The target is a eukaryotic 6-phosphogluconolactonase, an enzyme of the pentose phosphate pathway. The sequence used here may be only one domain of the protein.

Target sequence: MAVQVFPTEEAVADGLAKYTSDLSKKFSDRRGAFTVVLSGGYLIHSIRKLLEPPFVDEVDWEKWHVFWVDERVVPKTHSDSNYKLAYDGFLSKVPIPPNHIYAINDSLSAEGAADDYEDCLKQLVKSGVLEVSAATGFPRFDLMLLGMGPDGHLASLFPKHHLLSEKERWVTFIKDSPKPPPVRITFTFL

The site takes in two target strands, Ala2 to Phe6 and Leu143 to Met148. Beside them lie helical residues, including Val12, Leu16, Tyr19 and Phe27, and loops carrying the charged Glu131, Arg140 and Asp142.

Starting binder sequence: MLTKEELKEKLKGYNFYLGPEKDDDSPYENGYHYNIFAKADPKKLTKEELKEVLTQYVEELIQ

Predicted starting complex, target first:
């Protein structure tokens, strides 16, 4: 485990961009794909340096496959959507193929959206884009970028050994999130 | 050893990013290496205290 402490938000953004760019190159070169999971909130702003030289020119955007660790069950055009936040601030500004951006199906119930997202992940395992850990039975993404705000914590993340049924599901839903909006889907693993 | 709730309370008001990356040499069963990016807050924890609290908190999360 490595902890880096920076004096300013700008320095954090520089560090995140360098880190993400290096991993993107590593996995793109190694296996022809880079699977990256986003969170909502300040993360999108904090990775903004990826949109600037030298990173924007060095990253092989065609290799990116983009997912969310959690998502609000709202239309993708809604201001509460993590997809909408990421699209406006990041995804619309770089040439990631649209079919490599894996948003929720926003026409389904919370349970339906969770089931659909898990099926999407399972299809990507079958096609070889996404790996599964033999030790845990959960997906192994190349990178997850998870943020915690000033008044929050990693609330979308479940501890692995709290719920027996969570060992079998990769994506679940909640209807009573402590923060609005209350209805969400989330990964069950970290 | 602080509880998860005590660690969260010490981290209140901090922004940080957790970047689990795939690593075949990871000591963790899930095969991730954990990198943490945090902004200092000189009114609260020292740099060394912040590193210690963040390490403990993330270790509690990944158990």
């Amino acid at each position: 485990m490595a902890v880096q402490v920076f004096p300013t938000e700008e320095a954090v953004a520089d560090g995140l961009a360098k880190y993400t760019s290096d991993l993107s190159k590593k996995f793109s070169d190694r296996r022809g794909a880079f699977t990256v999971v986003l969170s909502g909130g300040y993360l999108i702003h904090s990775i903004r340096k990826l949109l600037e030289p030298p990173f924007v020119d060095e990253v092989d955007w065609e290799k990116w496959h983009v997912f969310w660790v959690d998502e609000r069950v709202v239309p993708k055009t809604h201001s509460d959507s993590n997809y909408k936040l990421a699209y406006d601030g990041f995804l619309s500004k770089v040439p990631i193929p649209p079919n490599h951006i894996y948003a929720i199906n926003d026409s389904l119930s919370a349970e339906g959206a969770a089931d659909d997202y898990e099926d999407c992940l399972k299809q990507l395992v079958k096609s070889g884009v996404l790996e599964v850990s033999a030790a845990t039975g959960f997906p192994r993404f190349d990178l997850m970028l998870l943020g915690m705000g000033p008044d929050g914590h990693l609330a979308s993340l479940f501890p692995k050994h709290h719920l027996l049924s969570e060992k079998e599901r990769w994506v679940t839903f909640i209807k009573d999130s402590p923060k609005p909006p209350p209805v969400r889907i989330t990964f069950t693993f970290l | 050893m602080l509880t998860k709730e005590e660690l969260k309370e010490k981290l209140k008001g901090y922004n940080f990013y957790l970047g689990p990356e795939k690593d075949d040499d990871s000591p963790y069963e899930n095969g991730y290496h954990y990198n943490i990016f945090a902004k200092a807050d000189p009114k609260k924890l020292t740099k060394e205290e912040l590193k210690e609290v963040l390490t403990q908190y993330v270790e509690e999360l990944i158990q």

This 63-residue minibinder pairs its first strand with the target's Leu143 to Met148 stretch and its second with the N-terminal strand, which the binder's second helix also covers. Nothing here is tested in an assay: all structures and all effects on binding come from a model. Every mutation is in the binder, and each mutant is built on and compared with the baseline, the best design up to that point.

## Mutant 1: Lys22 to Arg, Asn35 to Lys

With Lys22 to Arg and Asn35 to Lys, predicted affinity rises above that of the starting design. At the end of the binder's first strand, Arg22 keeps the lysine's salt bridges to target Glu131 and Asp142 and its packing against Phe27, although it has more positive target neighbours. On the second strand, Lys35 gives up the asparagine's hydrogen bond to target Tyr19 but lies against both that ring and Gln4.

Nearby, binder Asp24 gains a salt bridge to target Arg30, and binder Tyr32 meets target Arg140. The longer side chains may cover the surface better, but their contributions cannot be separated. Both mutations enter the baseline.

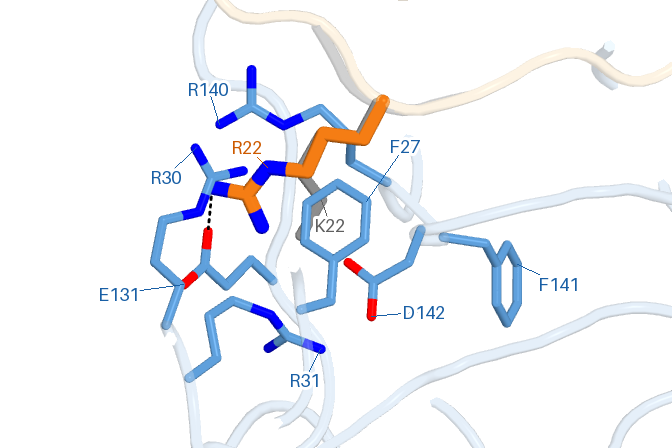
Lys22 to Arg near target Phe27, Glu131, Arg140 and Asp142, with the old side chain gray, the new one orange and target residues blue. Only one of the repeated predictions is pictured each time, with dashes for its possible hydrogen bonds; the text follows the consensus of the predictions, so the two can differ.

## Mutant 2: Lys39 to Tyr

For Lys39 to Tyr, the computed affinity declines sharply. Lys39 ends the second strand and rests on target Thr8 and Glu9. Tyrosine keeps those contacts and also reaches target Val12, so the contacts alone do not explain the drop. A flexible, positive side chain may suit the neighbourhood of acidic Glu9 better than a bulky neutral ring. Lys39 stays.

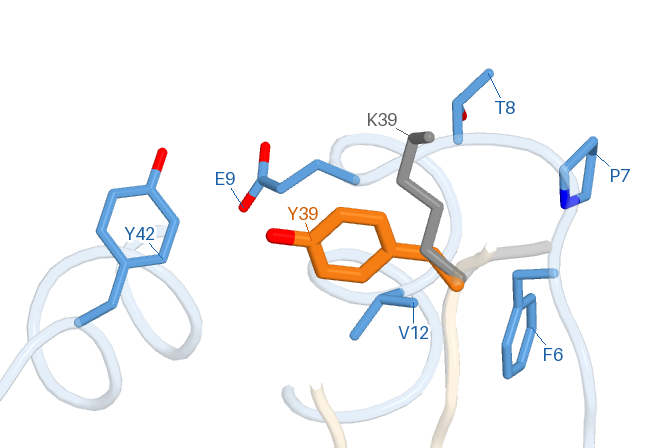
Lys39 to Tyr beside target Thr8, Glu9 and Val12.

## Mutant 3: Leu18 to Tyr, Arg22 to Ala

The mutant combining Leu18 to Tyr with Arg22 to Ala is predicted to bind less tightly than the baseline. On the first strand, Tyr18 retains the leucine's contacts with target Leu146 and extends to Leu154 and Leu190. Ala22 keeps its backbone hydrogen bond to target Asp142 but cannot form the salt bridges to Glu131 and Asp142. Binder Asp24 also loses its bridge to target Arg30.

Losing charge pairs with so little side chain left in their place could be costly, though the tyrosine may be a poor fit too. Neither mutation is kept.

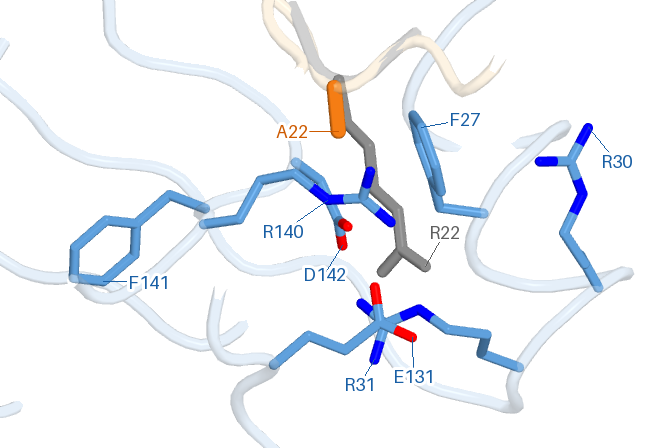
Arg22 to Ala among target Phe27, Glu131, Arg140 and Asp142.

## Mutant 4: Tyr28 to Phe, Phe37 to Gln

Together, Tyr28 to Phe and Phe37 to Gln compromise the modelled affinity. Tyr28, in a binder loop, only grazes target Met1, and Phe28 has no lasting contact. Phe37, on the second strand, nests among target Phe6, Gly15, Leu16 and Tyr19. Glutamine loses the Gly15 contact and puts a polar amide into this largely hydrophobic patch. That seems the likelier cause, although the pair does not isolate it. The baseline stands.

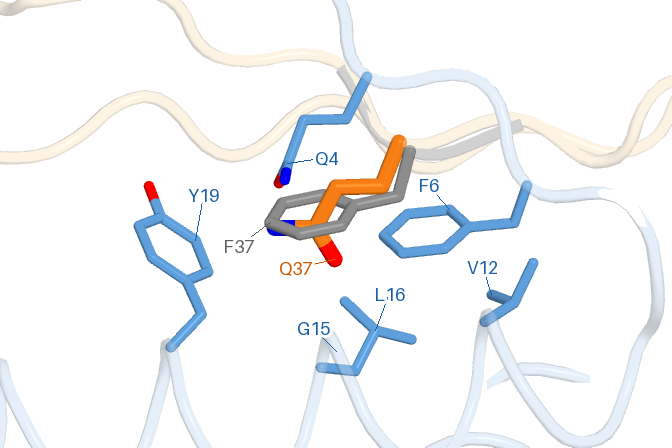
Phe37 to Gln against target Phe6, Gly15, Leu16 and Tyr19.

## Mutant 5: Glu21 to Ala, Ala38 to Glu

With Glu21 to Ala and Ala38 to Glu, affinity is expected to decrease. Glu21, on the first strand, hydrogen-bonds to target Tyr19 and lies against both Tyr19 and Leu23. Alanine reaches only Leu23. On the second strand, Glu38 preserves the backbone bonds to target Gln4 and Phe6, but its charge finds no partner. Binder Asn30 also loses its hydrogen bond to target Leu190. The lost hold on Tyr19 is a plausible reason, though either mutation could contribute, and both are dropped.

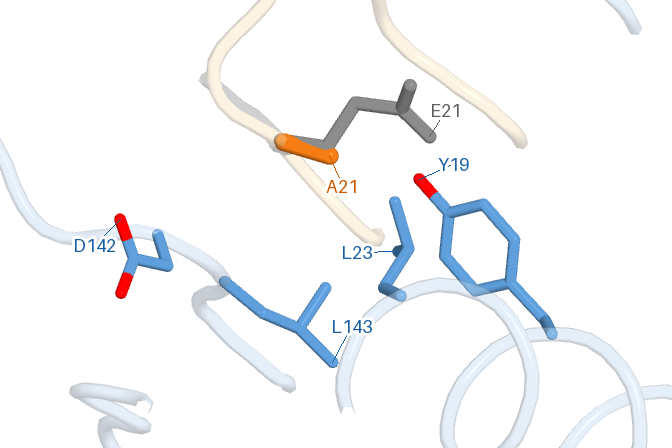
Glu21 to Ala next to target Tyr19 and Leu23.

## Mutant 6: Asn30 to Ile

Given Asn30 to Ile, the model expects diminished binding. From the loop between the binder's strands, Asn30 hydrogen-bonds to the backbone of target Leu190. An isoleucine side chain cannot make that bond and settles against target Ala135 instead, while binder Glu59 leaves target Met1. A small hydrophobic contact apparently does not repay the lost polar anchor. Asn30 remains.

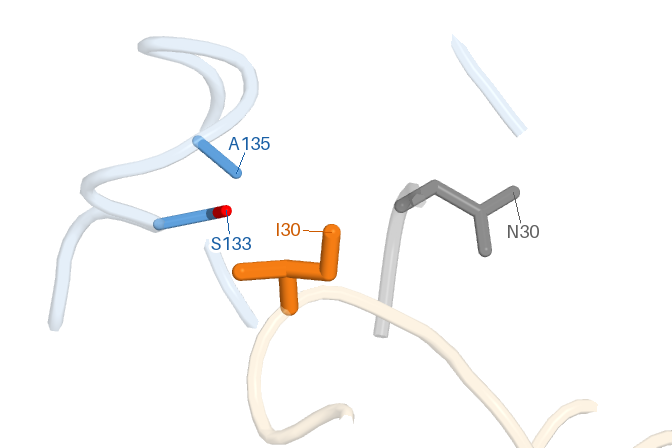
Asn30 to Ile near target Ser133 and Ala135, with the old binder laid onto the new pose.

## Mutant 7: Arg22 to Ile, Ile36 to Val

With Arg22 to Ile and Ile36 to Val, predicted affinity sinks below the baseline. Ile22 still lies against target Phe27 and adds Phe141, but it loses the salt bridges to Glu131 and Asp142 and the backbone bond to Asp142. On the second strand, the shorter Val36 holds target Val3 but no longer reaches Met1, and binder Tyr34 comes off Met1 too. Both the charged loop and the target's N-terminus lose contacts, so either could account for the result. Neither mutation goes forward.

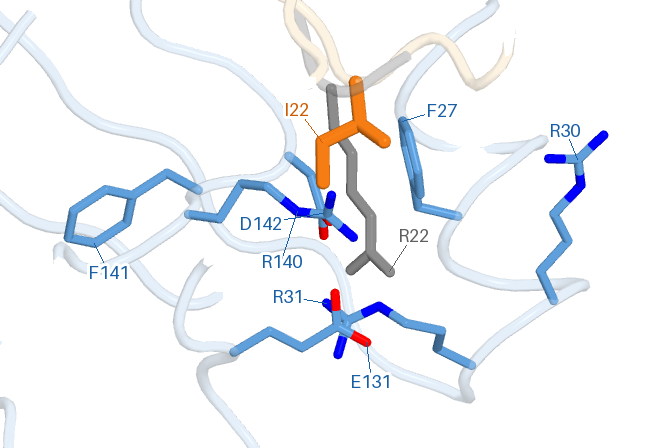
Arg22 to Ile among target Phe27, Glu131, Arg140, Phe141 and Asp142.

## Mutant 8: Leu18 to Ala

For Leu18 to Ala, the modelled affinity declines. Alanine keeps the backbone hydrogen bond to target Leu146 but is too short to press against its side chain. This single mutation suggests that strand pairing is only part of the job at position 18, and that hydrophobic packing across the paired strands matters as well. Leu18 is retained.

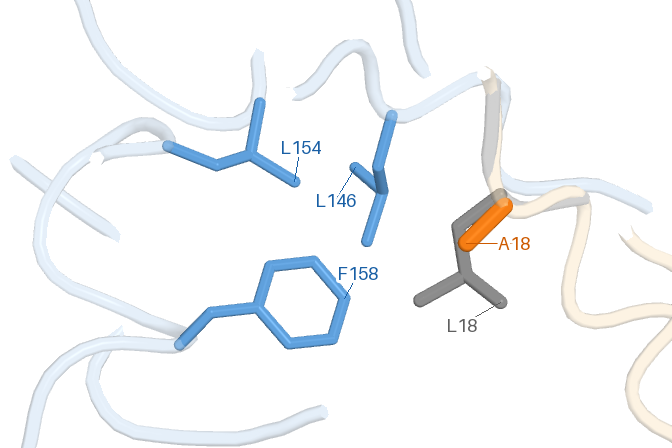
Leu18 to Ala facing target Leu146, Leu154 and Phe158.

## Mutant 9: Pro20 to Ala

Taken alone, Pro20 to Ala is predicted to give tighter binding than the baseline. Alanine keeps the backbone bond and packing with target Met144 but loses the proline's contact with Leu146. Elsewhere, binder Ile62 gains target Leu190, while binder Asp24 and Tyr32 lose their contacts with target Arg30 and Arg140, respectively.

These exchanges do not obviously add up to a gain. Proline restricts the backbone and lacks an amide hydrogen, so removing it may let the first strand take a more favorable shape. Ala20 joins Arg22 and Lys35 in the baseline.

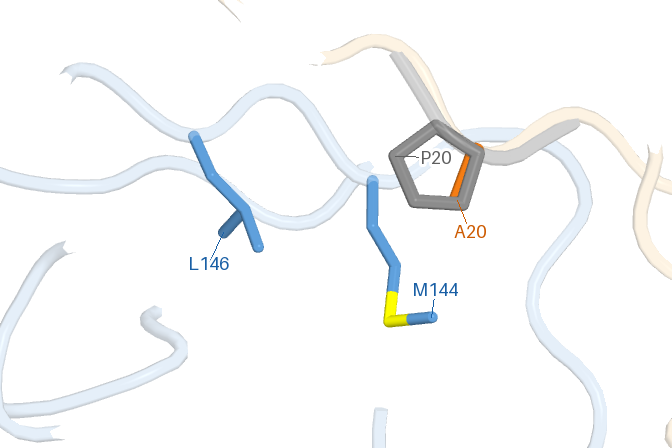
Pro20 to Ala beside target Met144 and Leu146.

## Mutant 10: Leu54 to Phe

The Leu54 to Phe mutation compromises predicted affinity. In this model Leu54, on the second helix, only brushes target Val3, whereas phenylalanine makes firm contact. Binder Leu61 also gains target Leu190. However, binder Lys39, Lys51 and Glu59 lose target Glu9, Val5 and Met1, respectively. The larger ring may shift the helix, improving one contact at the expense of others. Leu54 stays.

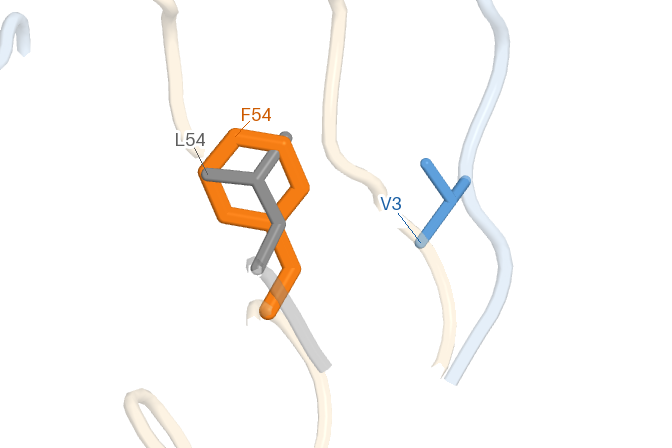
Leu54 to Phe next to target Val3.

## Mutant 11: Lys4 to Arg, Ala20 to Pro

With Lys4 to Arg and Ala20 to Pro, affinity is expected to decrease. Position 4, on the first helix, is peripheral: lysine skims target Phe158, and arginine skims Pro159 and Lys160. Pro20 recovers its packing against target Leu146. Arg4 cannot be ruled out as a cause, but the result agrees with mutant 9, where proline is the less favorable residue despite that extra contact. The baseline is unchanged.

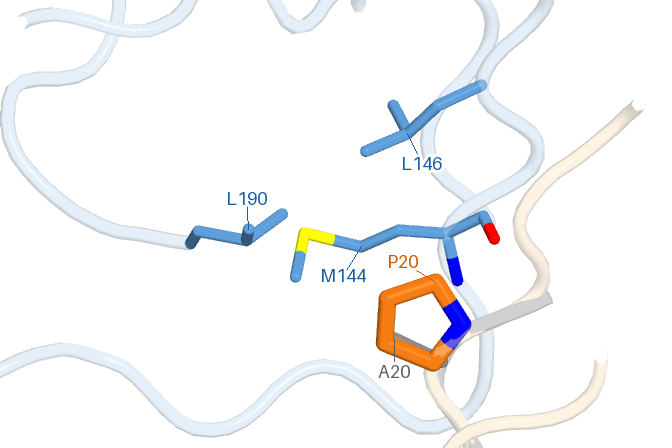
Ala20 to Pro near target Met144, Leu146 and Leu190.

## Mutant 12: Phe16 to Asp, Tyr28 to Ile

Given Phe16 to Asp and Tyr28 to Ile, the model expects weaker binding. At the start of the first strand, Asp16 keeps the backbone bond to target Met148 but loses the ring's packing on it. Ile28 gives up the tyrosine's marginal contact with target Met1, and binder Tyr34 loses Met1 as well. New hydrogen bonds from binder Asp23 and Tyr32 to target Arg140 and Pro139 do not compensate.

A carboxylate is probably a poor partner for methionine, although Tyr28 is also replaced in mutant 4 and may matter more than its contacts suggest. Both mutations are set aside.

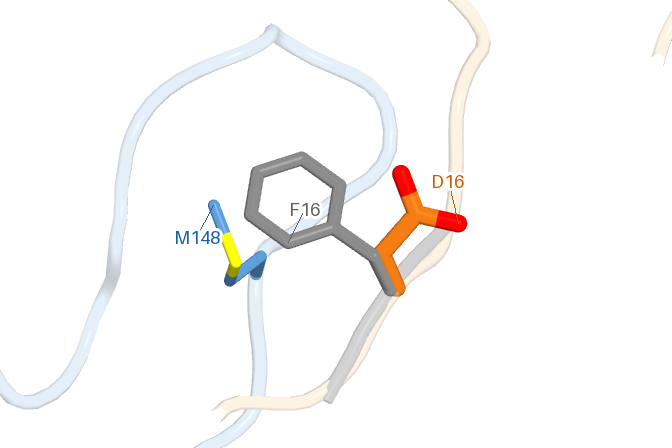
Phe16 to Asp beside target Met148.

## Mutant 13: Ala20 to Leu

With Ala20 to Leu, predicted affinity stays about level with the baseline. Leucine preserves the contacts with target Met144 and reaches Leu190, while binder Ile62 loses that same residue, which looks like an even trade. Since alanine and leucine perform alike, avoiding proline seems more important here than side-chain size. Ala20 remains.

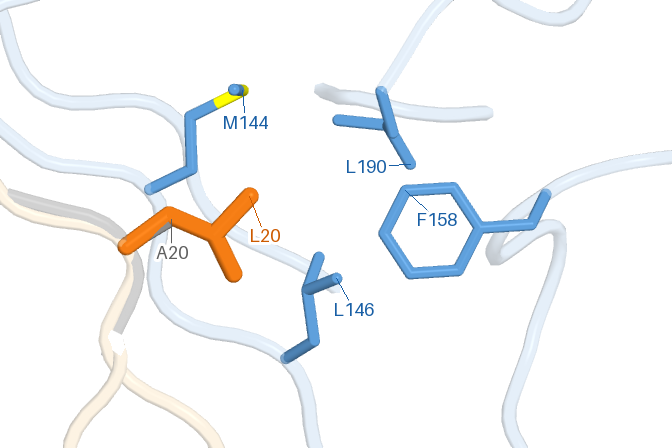
Ala20 to Leu among target Met144, Leu146, Phe158 and Leu190.

## Mutant 14: Glu21 to Asp, Arg22 to Tyr

For Glu21 to Asp with Arg22 to Tyr, the computed affinity holds roughly steady. Asp21 reproduces the glutamate's hydrogen bond to target Tyr19 and its contact with Leu23. Tyr22 loses the salt bridges and the Phe27 contact, but keeps the backbone bond to target Asp142 and both lies against and hydrogen-bonds to Arg140. Binder Asp23 gains a salt bridge to target Lys26.

The salt bridges at position 22 thus appear replaceable in this combination, perhaps because tyrosine offers another polar contact and avoids repulsion from the target's arginines. The baseline keeps Glu21 and Arg22.

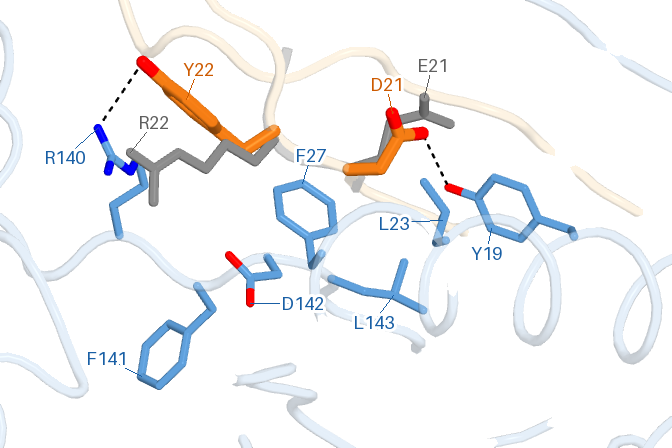
Glu21 to Asp and Arg22 to Tyr near target Tyr19, Leu23, Phe27, Arg140 and Asp142.

## Mutant 15: Leu54 to Phe, Glu59 to Asp

The mutant pairing Leu54 to Phe with Glu59 to Asp is predicted to bind less tightly than the baseline. Phe54 again meets target Val3, while the shorter Asp59 lacks the glutamate's contact with Met1. Along the same helix, binder Lys51 loses target Val5 and binder Thr55 loses Met1. Phe54 is already unfavorable alone, so Asp59 offers no rescue and its own effect is unclear. Neither is adopted.

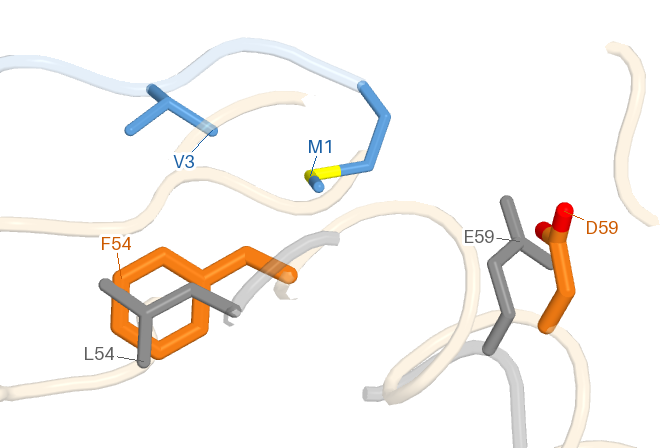
Leu54 to Phe and Glu59 to Asp beside target Met1 and Val3.

## Mutant 16: Gly13 to Asn, Gly19 to Val

Together, Gly13 to Asn and Gly19 to Val lower the modelled affinity. Loop residue Gly13 makes only glancing contact with target Pro150, and asparagine makes none that persists. In the first strand, Val19 packs against target Tyr19 and Leu145, but the glycine's backbone hydrogen bond to Tyr19 disappears.

Binder Glu21 gains a salt bridge to target Lys26, yet binder Tyr34 loses its backbone bond to target Ala2, and binder Thr55 and Glu59 leave Met1. Valine may crowd the interface, or the loop may need glycine's flexibility. Both glycines stay.

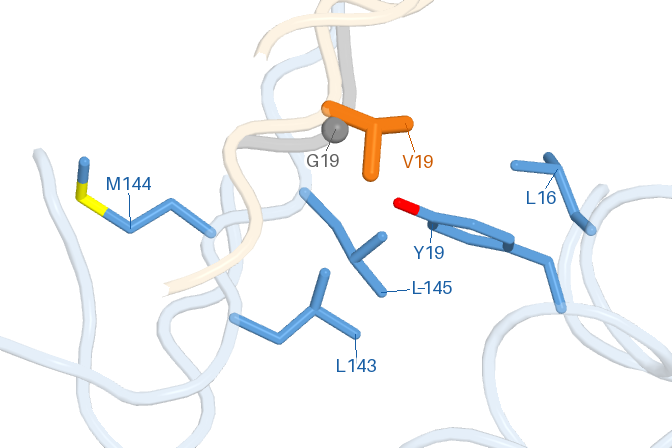
Gly19 to Val near target Leu16, Tyr19 and Leu145.

## Mutant 17: Ala40 to Asp

With Ala40 to Asp, affinity is expected to stay much the same. Just past the second strand, aspartate keeps the backbone bond to target Phe6 and adds contact with Val5. The position seems to work mainly through its backbone, leaving room for a small charged side chain. Ala40 is retained.

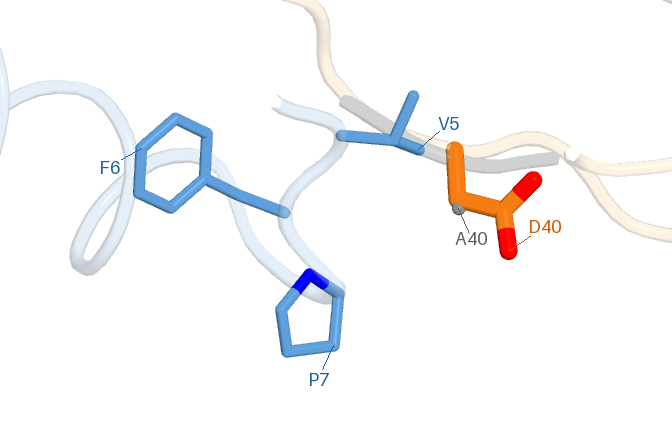
Ala40 to Asp next to target Val5, Phe6 and Pro7.

## The final design

The best design overall is mutant 9, which carries Pro20 to Ala, Lys22 to Arg and Asn35 to Lys. It is predicted to bind far better than the starting design, and its interface is modelled with confidence.

Final binder sequence: MLTKEELKEKLKGYNFYLGAERDDDSPYENGYHYKIFAKADPKKLTKEELKEVLTQYVEELIQ

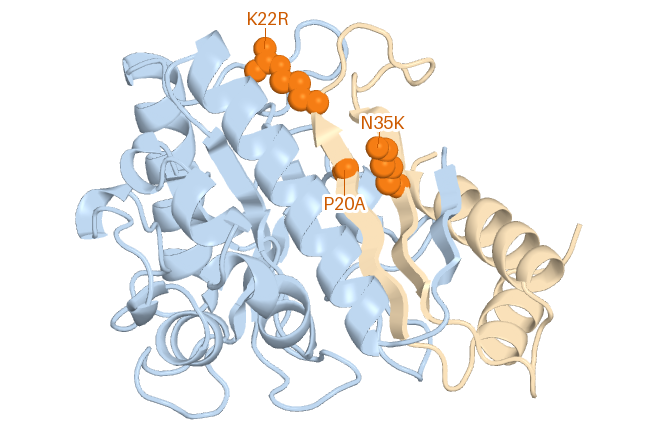
The whole final complex, with the target pale blue, the binder pale orange and the side chains that differ from the start as orange spheres.

## What this target wants from a binder

The predictions favor backbone pairing with both target strands. Binder positions 16, 18, 20 and 22 bond to target Met148, Leu146, Met144 and Asp142, while positions 34, 36, 38 and 40 follow target Ala2, Gln4 and Phe6.

Hydrophobic side chains reinforce this frame. The clearest case is binder Leu18 on target Leu146. Paired mutations also point to keeping Phe16, Ile36 and Phe37, and Tyr17, never varied, lies against target Val12, Leu16 and Leu43. Position 20 does well with alanine or leucine.

Among polar positions, the predictions favor Asn30 for the backbone of target Leu190, Lys39 beside target Glu9 and, less certainly, an acid at 21 for target Tyr19. Arg22 and Lys35 are favored as a pair, while Tyr22 with Asp21 serves about as well at the charged loop.

They disfavor proline at 20, alanine at 18, isoleucine at 30, phenylalanine at 54 and above all tyrosine at 39. Alanine or isoleucine at 22 and valine at 19 are suspect, though tested only in pairs. Added bulk that makes a new contact is often no gain in these predictions, especially when the binder's second helix loses contact with the target's N-terminal strand.